# Side-chain changes in a minibinder for a DNA-binding response regulator

Target, a DNA-binding response regulator: MNPQRRLRLFATVSHRLFRDALLFQILHNEDIELVGESETGVETLQRLAAVRPGVLLIEENLKDNDGLTIAENALSLHPALSVLLISDTPVNSSRMAIYLESGIKAVISKQQSIQELIKTLFYIRSGQVYLGNWQSTRDRADDALTAYQALSGREREVARLMSQRVAVRDIAEELGVSCKTVHSYKDRIFVKLGFERLPELILFMQRHHQRALP

Starting binder: MKKLKSIKKLSKEEAVEFIRSAMKRAEEVAANSPNGKSISQSDFNELMSDVIFALDAYDDDDDDDDDEEDDELIDAYIAAINFIEEAYPSN

Here is the predicted structure of the unmutated complex.
Amino acid sequence: MNPQRRLRLFATVSHRLFRDALLFQILHNEDIELVGESETGVETLQRLAAVRPGVLLIEENLKDNDGLTIAENALSLHPALSVLLISDTPVNSSRMAIYLESGIKAVISKQQSIQELIKTLFYIRSGQVYLGNWQSTRDRADDALTAYQALSGREREVARLMSQRVAVRDIAEELGVSCKTVHSYKDRIFVKLGFERLPELILFMQRHHQRALP
Amino acid sequence: MKKLKSIKKLSKEEAVEFIRSAMKRAEEVAANSPNGKSISQSDFNELMSDVIFALDAYDDDDDDDDDEEDDELIDAYIAAINFIEEAYPSN
């Protein structure tokens, strides 16, 4: 009769302390109906058809399974379901793209507040995608800038040349090293800064060039 | 960082077109907003997901050569991200 009045939530969380804190907040929210809970992905899949939640909240690292795999199976069986994935680690652009293509509507880090998680549940229940703090200026900018300042002199030199779109071959010639050596620097720089693709580095360098770069 | 396997592959031209389409939609939504400059959180999330998808789904066959052949992709990506984030500056 009024299904949009309360959000029908199924929660699949293995991590006990986080689970207890989360459920306490959920049970005190008048607009959320907790229609099921489980610590395992297998039980979650078995119960979804009977419970018919609007939103599935699921931890990425469950004790029995990979939560993304469980979410994909759940969405295959219940295409109208909205899924929020809880990640233990920050999510970069490549992982976010994979989650979004899988049909996940939001990913929330355990470092974010439970209030932010609850806000996100209500946002995605209509099927909308929530990126929230995808490019959190505070966390991402501080981490990448700090990491950049910790790069070696040679790593910073390679990063600068790459940000100027100098081809790998030309970088190798300028530095007197092989192209393989330049790619090794590129890989280390990307790992240290948390990037996956060259455009991400270029954008970072453009935004912070005047502030932090030698 | 460990990279998940790409689930769909796009050519450079397809990736650029996805990004430019998102940019065009962002411009239209912002222009039609009350102040002519901003987009909603819902539009921001949808537009950013399209840009993120296009960049990550680009199939460059090998990581070694993407920066030499990707100037158009890089330009499209940077323009789109800057516009979308400026239109929704709370991020």

Nothing here was measured: every structure and every effect on binding came from a prediction.

## Helices 2 and 3

We begin with two substitutions in the binder, F to I at position 53 and D to F at position 71. Predicted affinity increased, and this design became the current lead. F53 had packed against the target's E101, while I53 also reached A97 and L100. D71 had only grazed the target's R165, but F71 rested against it. Better nonpolar packing may have helped at either site, though the pose also shifted and neither substitution was tried alone.

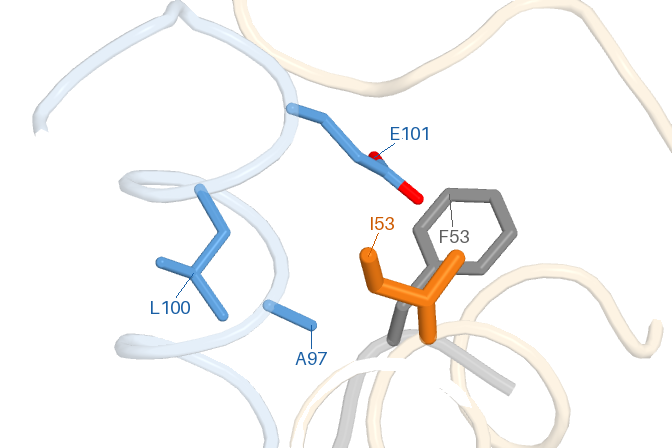
F to I at position 53 near target A97, L100 and E101, with the old side chain gray, the new one orange and target residues blue. In every panel, a dashed line is a polar contact in that particular model; some don't hold up in repeat predictions, and the text doesn't count them.

Changing I to V at position 52 decreased predicted affinity relative to the current lead. The binder's I52 had lain against target M96, A97 and L100. Valine, one carbon shorter, kept A97 but traded the other two for S93 and W134. That hydrophobic patch probably suited the longer branch.

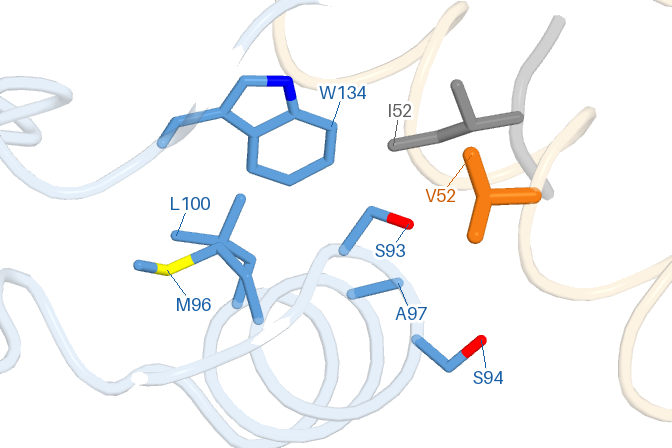
I to V at position 52, among target S93, M96, A97, L100 and W134.

With Y to I at position 77, in helix 3, computed binding went down. The tyrosine had packed on the target's P199, which isoleucine hardly reached, and the pose moved. Aromatic rings stack well on proline, so losing the ring was a plausible cause.

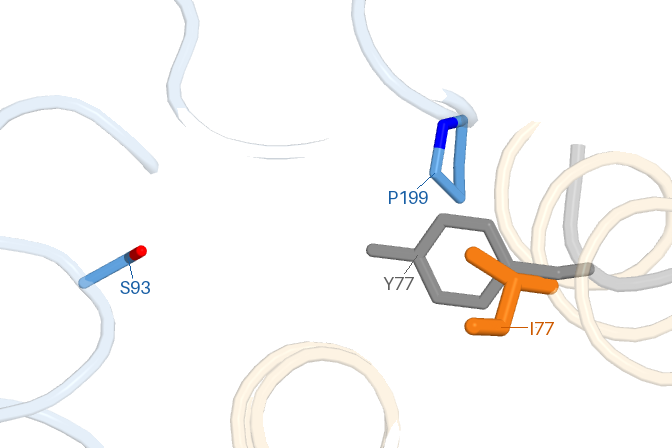
Y to I at position 77, beside target P199.

The next design paired D to E at position 65 with I to R at position 78. Predicted affinity decreased sharply, and the model could not place the binder with confidence. In the current lead, loop residue D65 had only brushed target H183, whereas I78 sat on target I202 and L203. Putting a charge on that greasy surface was the likelier problem, although the pairing left this unproven.

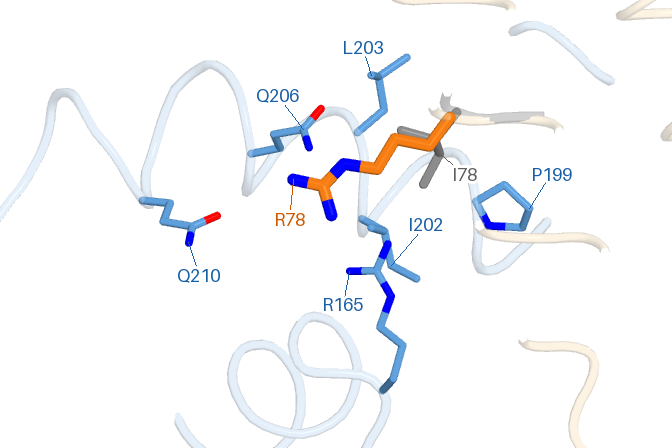
I to R at position 78, overlaid on the earlier pose near target I202 and L203.

## Helix 2 and its polar partners in helix 3

For F to I at position 44 with D to Q at position 60, computed binding fell steeply. The binder's F44 had packed on target L131, and D60, in a loop, had no consistent partner. The ring may have supported the interface or the binder's own fold, but no reliable pose emerged to show what had changed.

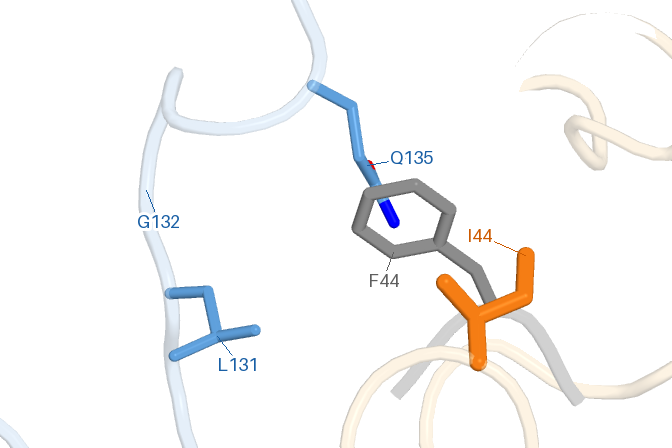
F to I at position 44, near target L131, G132 and Q135.

F to Y at position 44, together with E to K at position 85, lowered predicted affinity. Y44 only skimmed the target's L131, where phenylalanine had packed. E85 had made a hydrogen bond to target S136 and a salt bridge to R207. Lysine found a salt bridge with target D139 instead, but brought its positive charge close to R207, and the binder's N82 lost its hydrogen bond to that arginine. Either substitution could have been costly.

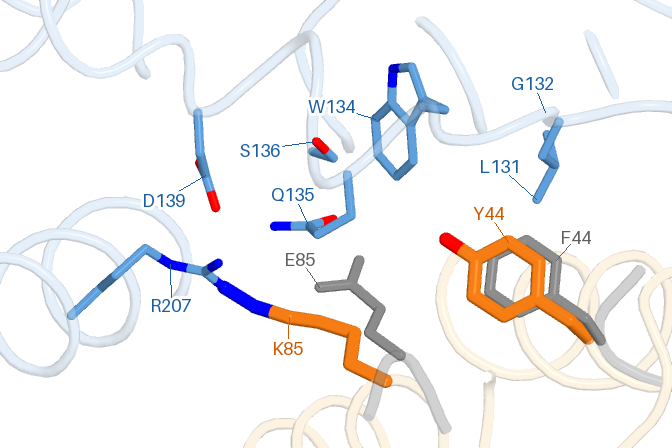
E to K at position 85 and F to Y at position 44, with target L131, Q135, S136, D139 and R207.

Then came M to W at position 48 and E to Q at position 85. Computed binding went far down, leaving no trustworthy pose. The binder's M48 had fitted against target L131 and W134, where a rigid indole may have been too bulky. Glutamine also lacked the charge for a salt bridge to target R207. Both replacements of E85 thus fared poorly, though each had a companion substitution.

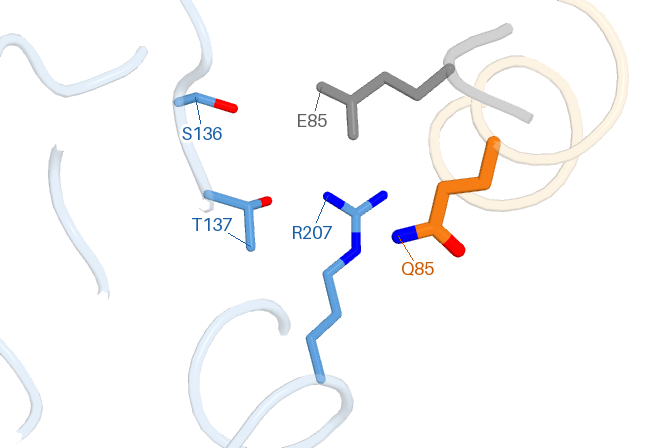
E to Q at position 85, overlaid on the earlier pose near target S136 and R207.

A design carrying N to K at position 45 and D to W at position 75 showed a large decrease in predicted affinity. The binder's N45 had hydrogen bonded to target Y123 and the backbone of V129 and L131, while D75 formed a salt bridge with target R165. Lysine cannot both donate and accept hydrogen bonds as an amide does, and tryptophan has no charge. Either loss might explain why the placement became uncertain.

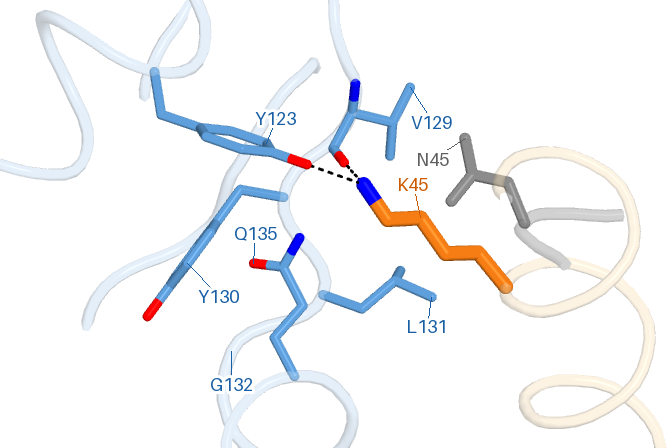
N to K at position 45, near target Y123, V129, Y130 and L131.

## The end of helix 2 and the following loop

On its own, D to H at position 56 greatly increased predicted affinity, making this design the current lead, with I53 and F71 retained. The aspartate had touched target A97 while lying near the like charge of E101. Histidine packed on target S93, S94 and A97, and hydrogen bonded to S93 and the backbone of S94. The pose shifted, with the binder's S49, L55 and Y58 gaining contacts to target L100, E200 and R197, respectively. The gain probably combined relief from repulsion with a ring able to pack and hydrogen bond at once.

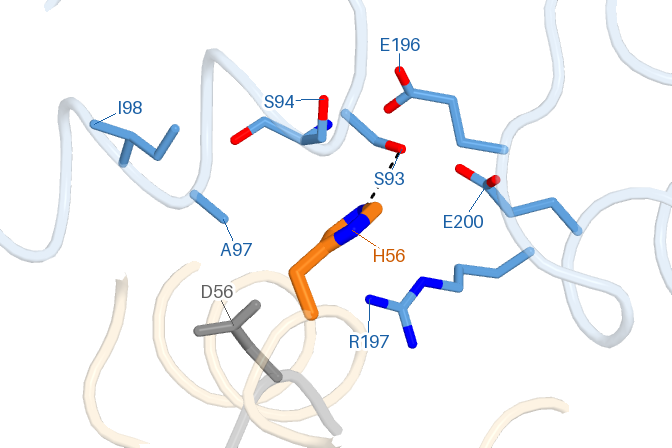
D to H at position 56, beside target S93, S94 and A97.

Against this new lead, F to Y at position 44 plus A to R at position 57 sent computed binding down. F44 now barely met the target's Q135, and tyrosine gained a hydrogen bond to it. A57 had no regular partner, and arginine formed a salt bridge with target E101. These attractive-looking contacts did not explain the decline.

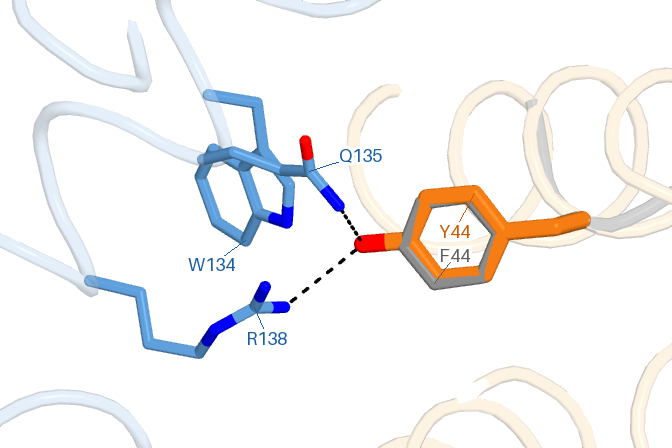
F to Y at position 44, near target W134, Q135 and R138.

Predicted affinity also decreased with D to G at position 60 and D to N at position 62. The binder's D60 had packed on target R197, a contact glycine mostly gave up. D62 had packed on target H183 and formed a salt bridge with K186, whereas N62 made just a backbone hydrogen bond to K186. The loop gained backbone bonds farther along, but the binder's S49 and I52 left target L100, and H56 lost its bond to the S94 backbone. The loop's acids may have helped seat helix 2.

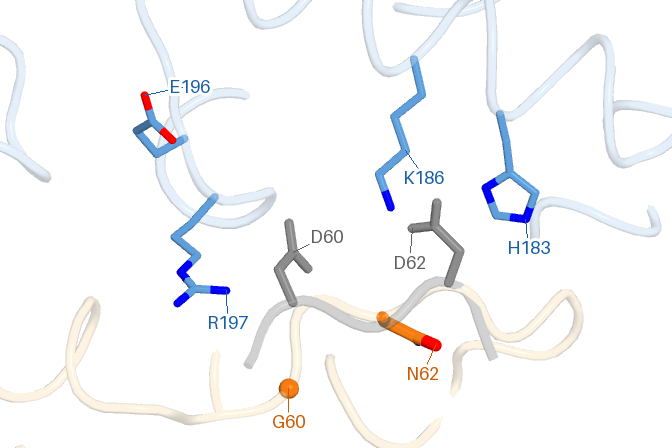
D to N at position 62 and D to G at position 60, with target H183, K186 and R197.

## The N-terminal loop and the helix edges

I to L at position 7, combined with S to A at position 42, left computed binding about the same, so the current lead stayed. Leucine packed on target A97, I98 and E101, where isoleucine had merely grazed E101. Alanine gave up the hydrogen bonds that the binder's S42 had made to target Y123 and Q128. A gain might have masked a loss, or both might have mattered little.

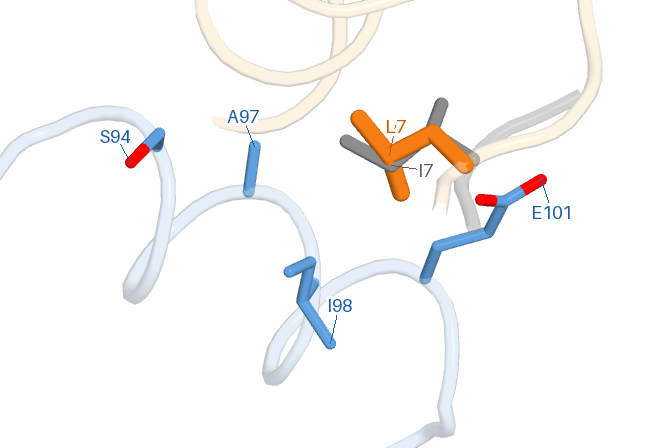
I to L at position 7, near target A97, I98 and E101.

With I to L at position 7 alone, predicted affinity was again essentially unchanged, and the substitution was not kept. Leucine made the same new contacts, and the binder's L4 touched target R95. The extra packing apparently added little, which suggested that removing the S42 hydroxyl had also cost little.

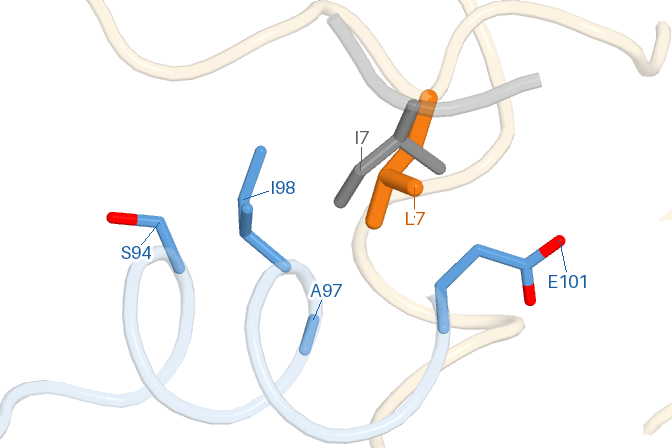
I to L at position 7 as a single substitution, with target S94, A97, I98 and E101.

Computed binding went down for Q to E at position 41 with A to R at position 57. Glutamate packed on target Y123 just as glutamine had, and arginine again paired with target E101. Meanwhile, the binder's S49 and I52 lost target L100, and H56 lost its bond to the S94 backbone. Those losses may have outweighed the salt bridge. Both designs containing R57 fell behind, but neither isolated it.

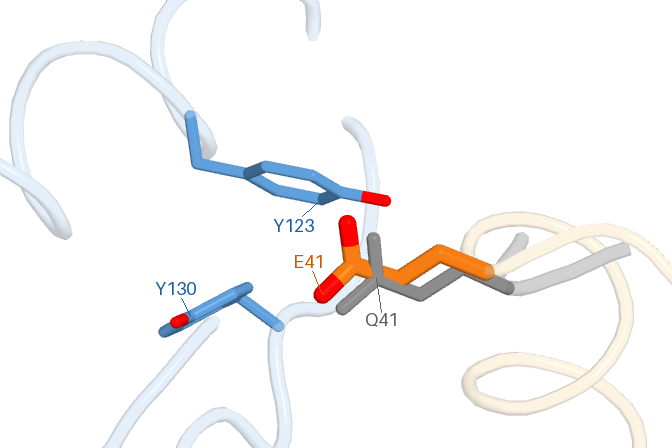
Q to E at position 41, beside target Y123 and Y130.

Shortening I to V at position 81 made no clear difference to predicted affinity and was not carried forward. Both side chains packed on target L203, so the smaller one seemed sufficient.

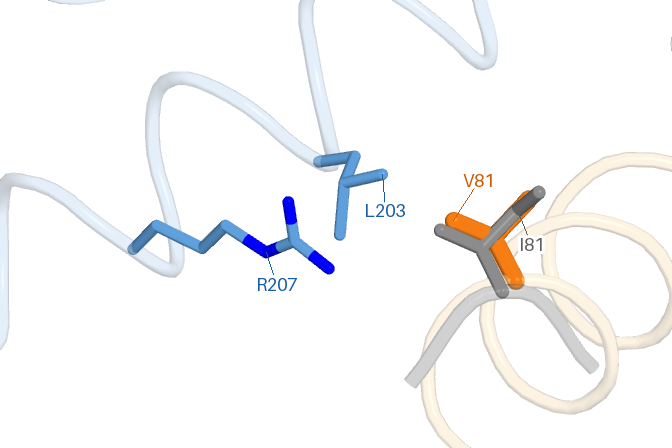
I to V at position 81, near target L203 and R207.

## What the target wants

The best design overall carried F to I at position 53, D to H at position 56 and D to F at position 71. Its predicted affinity was far above the starting binder's, and its interface was modelled confidently.

Final binder: MKKLKSIKKLSKEEAVEFIRSAMKRAEEVAANSPNGKSISQSDFNELMSDVIIALHAYDDDDDDDDDEEDFELIDAYIAAINFIEEAYPSN

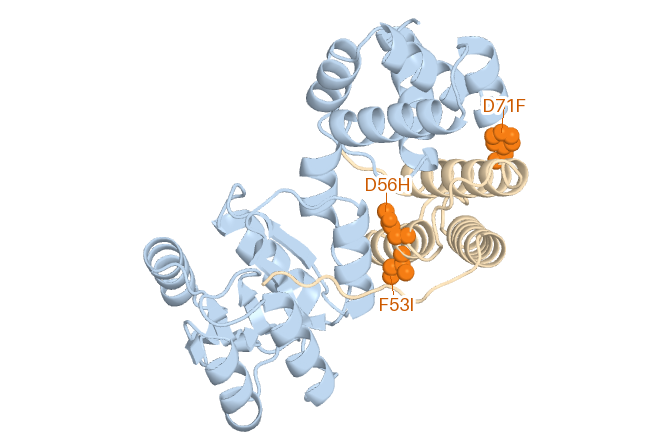
The final complex, with the target pale blue, the binder pale orange and the side chains that differ from the start as orange spheres.

On helix 2, the predictions favored histidine at position 56 against target S93 and S94, and isoleucine at position 52 on A97 and L100. On helix 3, they favored an aromatic ring at position 77 over target P199, while position 81 accepted either isoleucine or valine.

Evidence from paired substitutions was less certain. It favored branched hydrophobic residues at binder positions 53 and 78, phenylalanine at 44 and 71, methionine at 48, and asparagine at 45 to meet the target's backbone. It also supported the binder's acids D60, D62, D75 and E85, facing target R197, K186, R165 and R207, respectively.

The predictions argued for avoiding an acid at position 56, smaller side chains at 52 and 77, and probably charge against target I202 and L203. Added contacts were not enough in themselves, as neither leucine at position 7 nor the designs with arginine at 57 raised computed binding.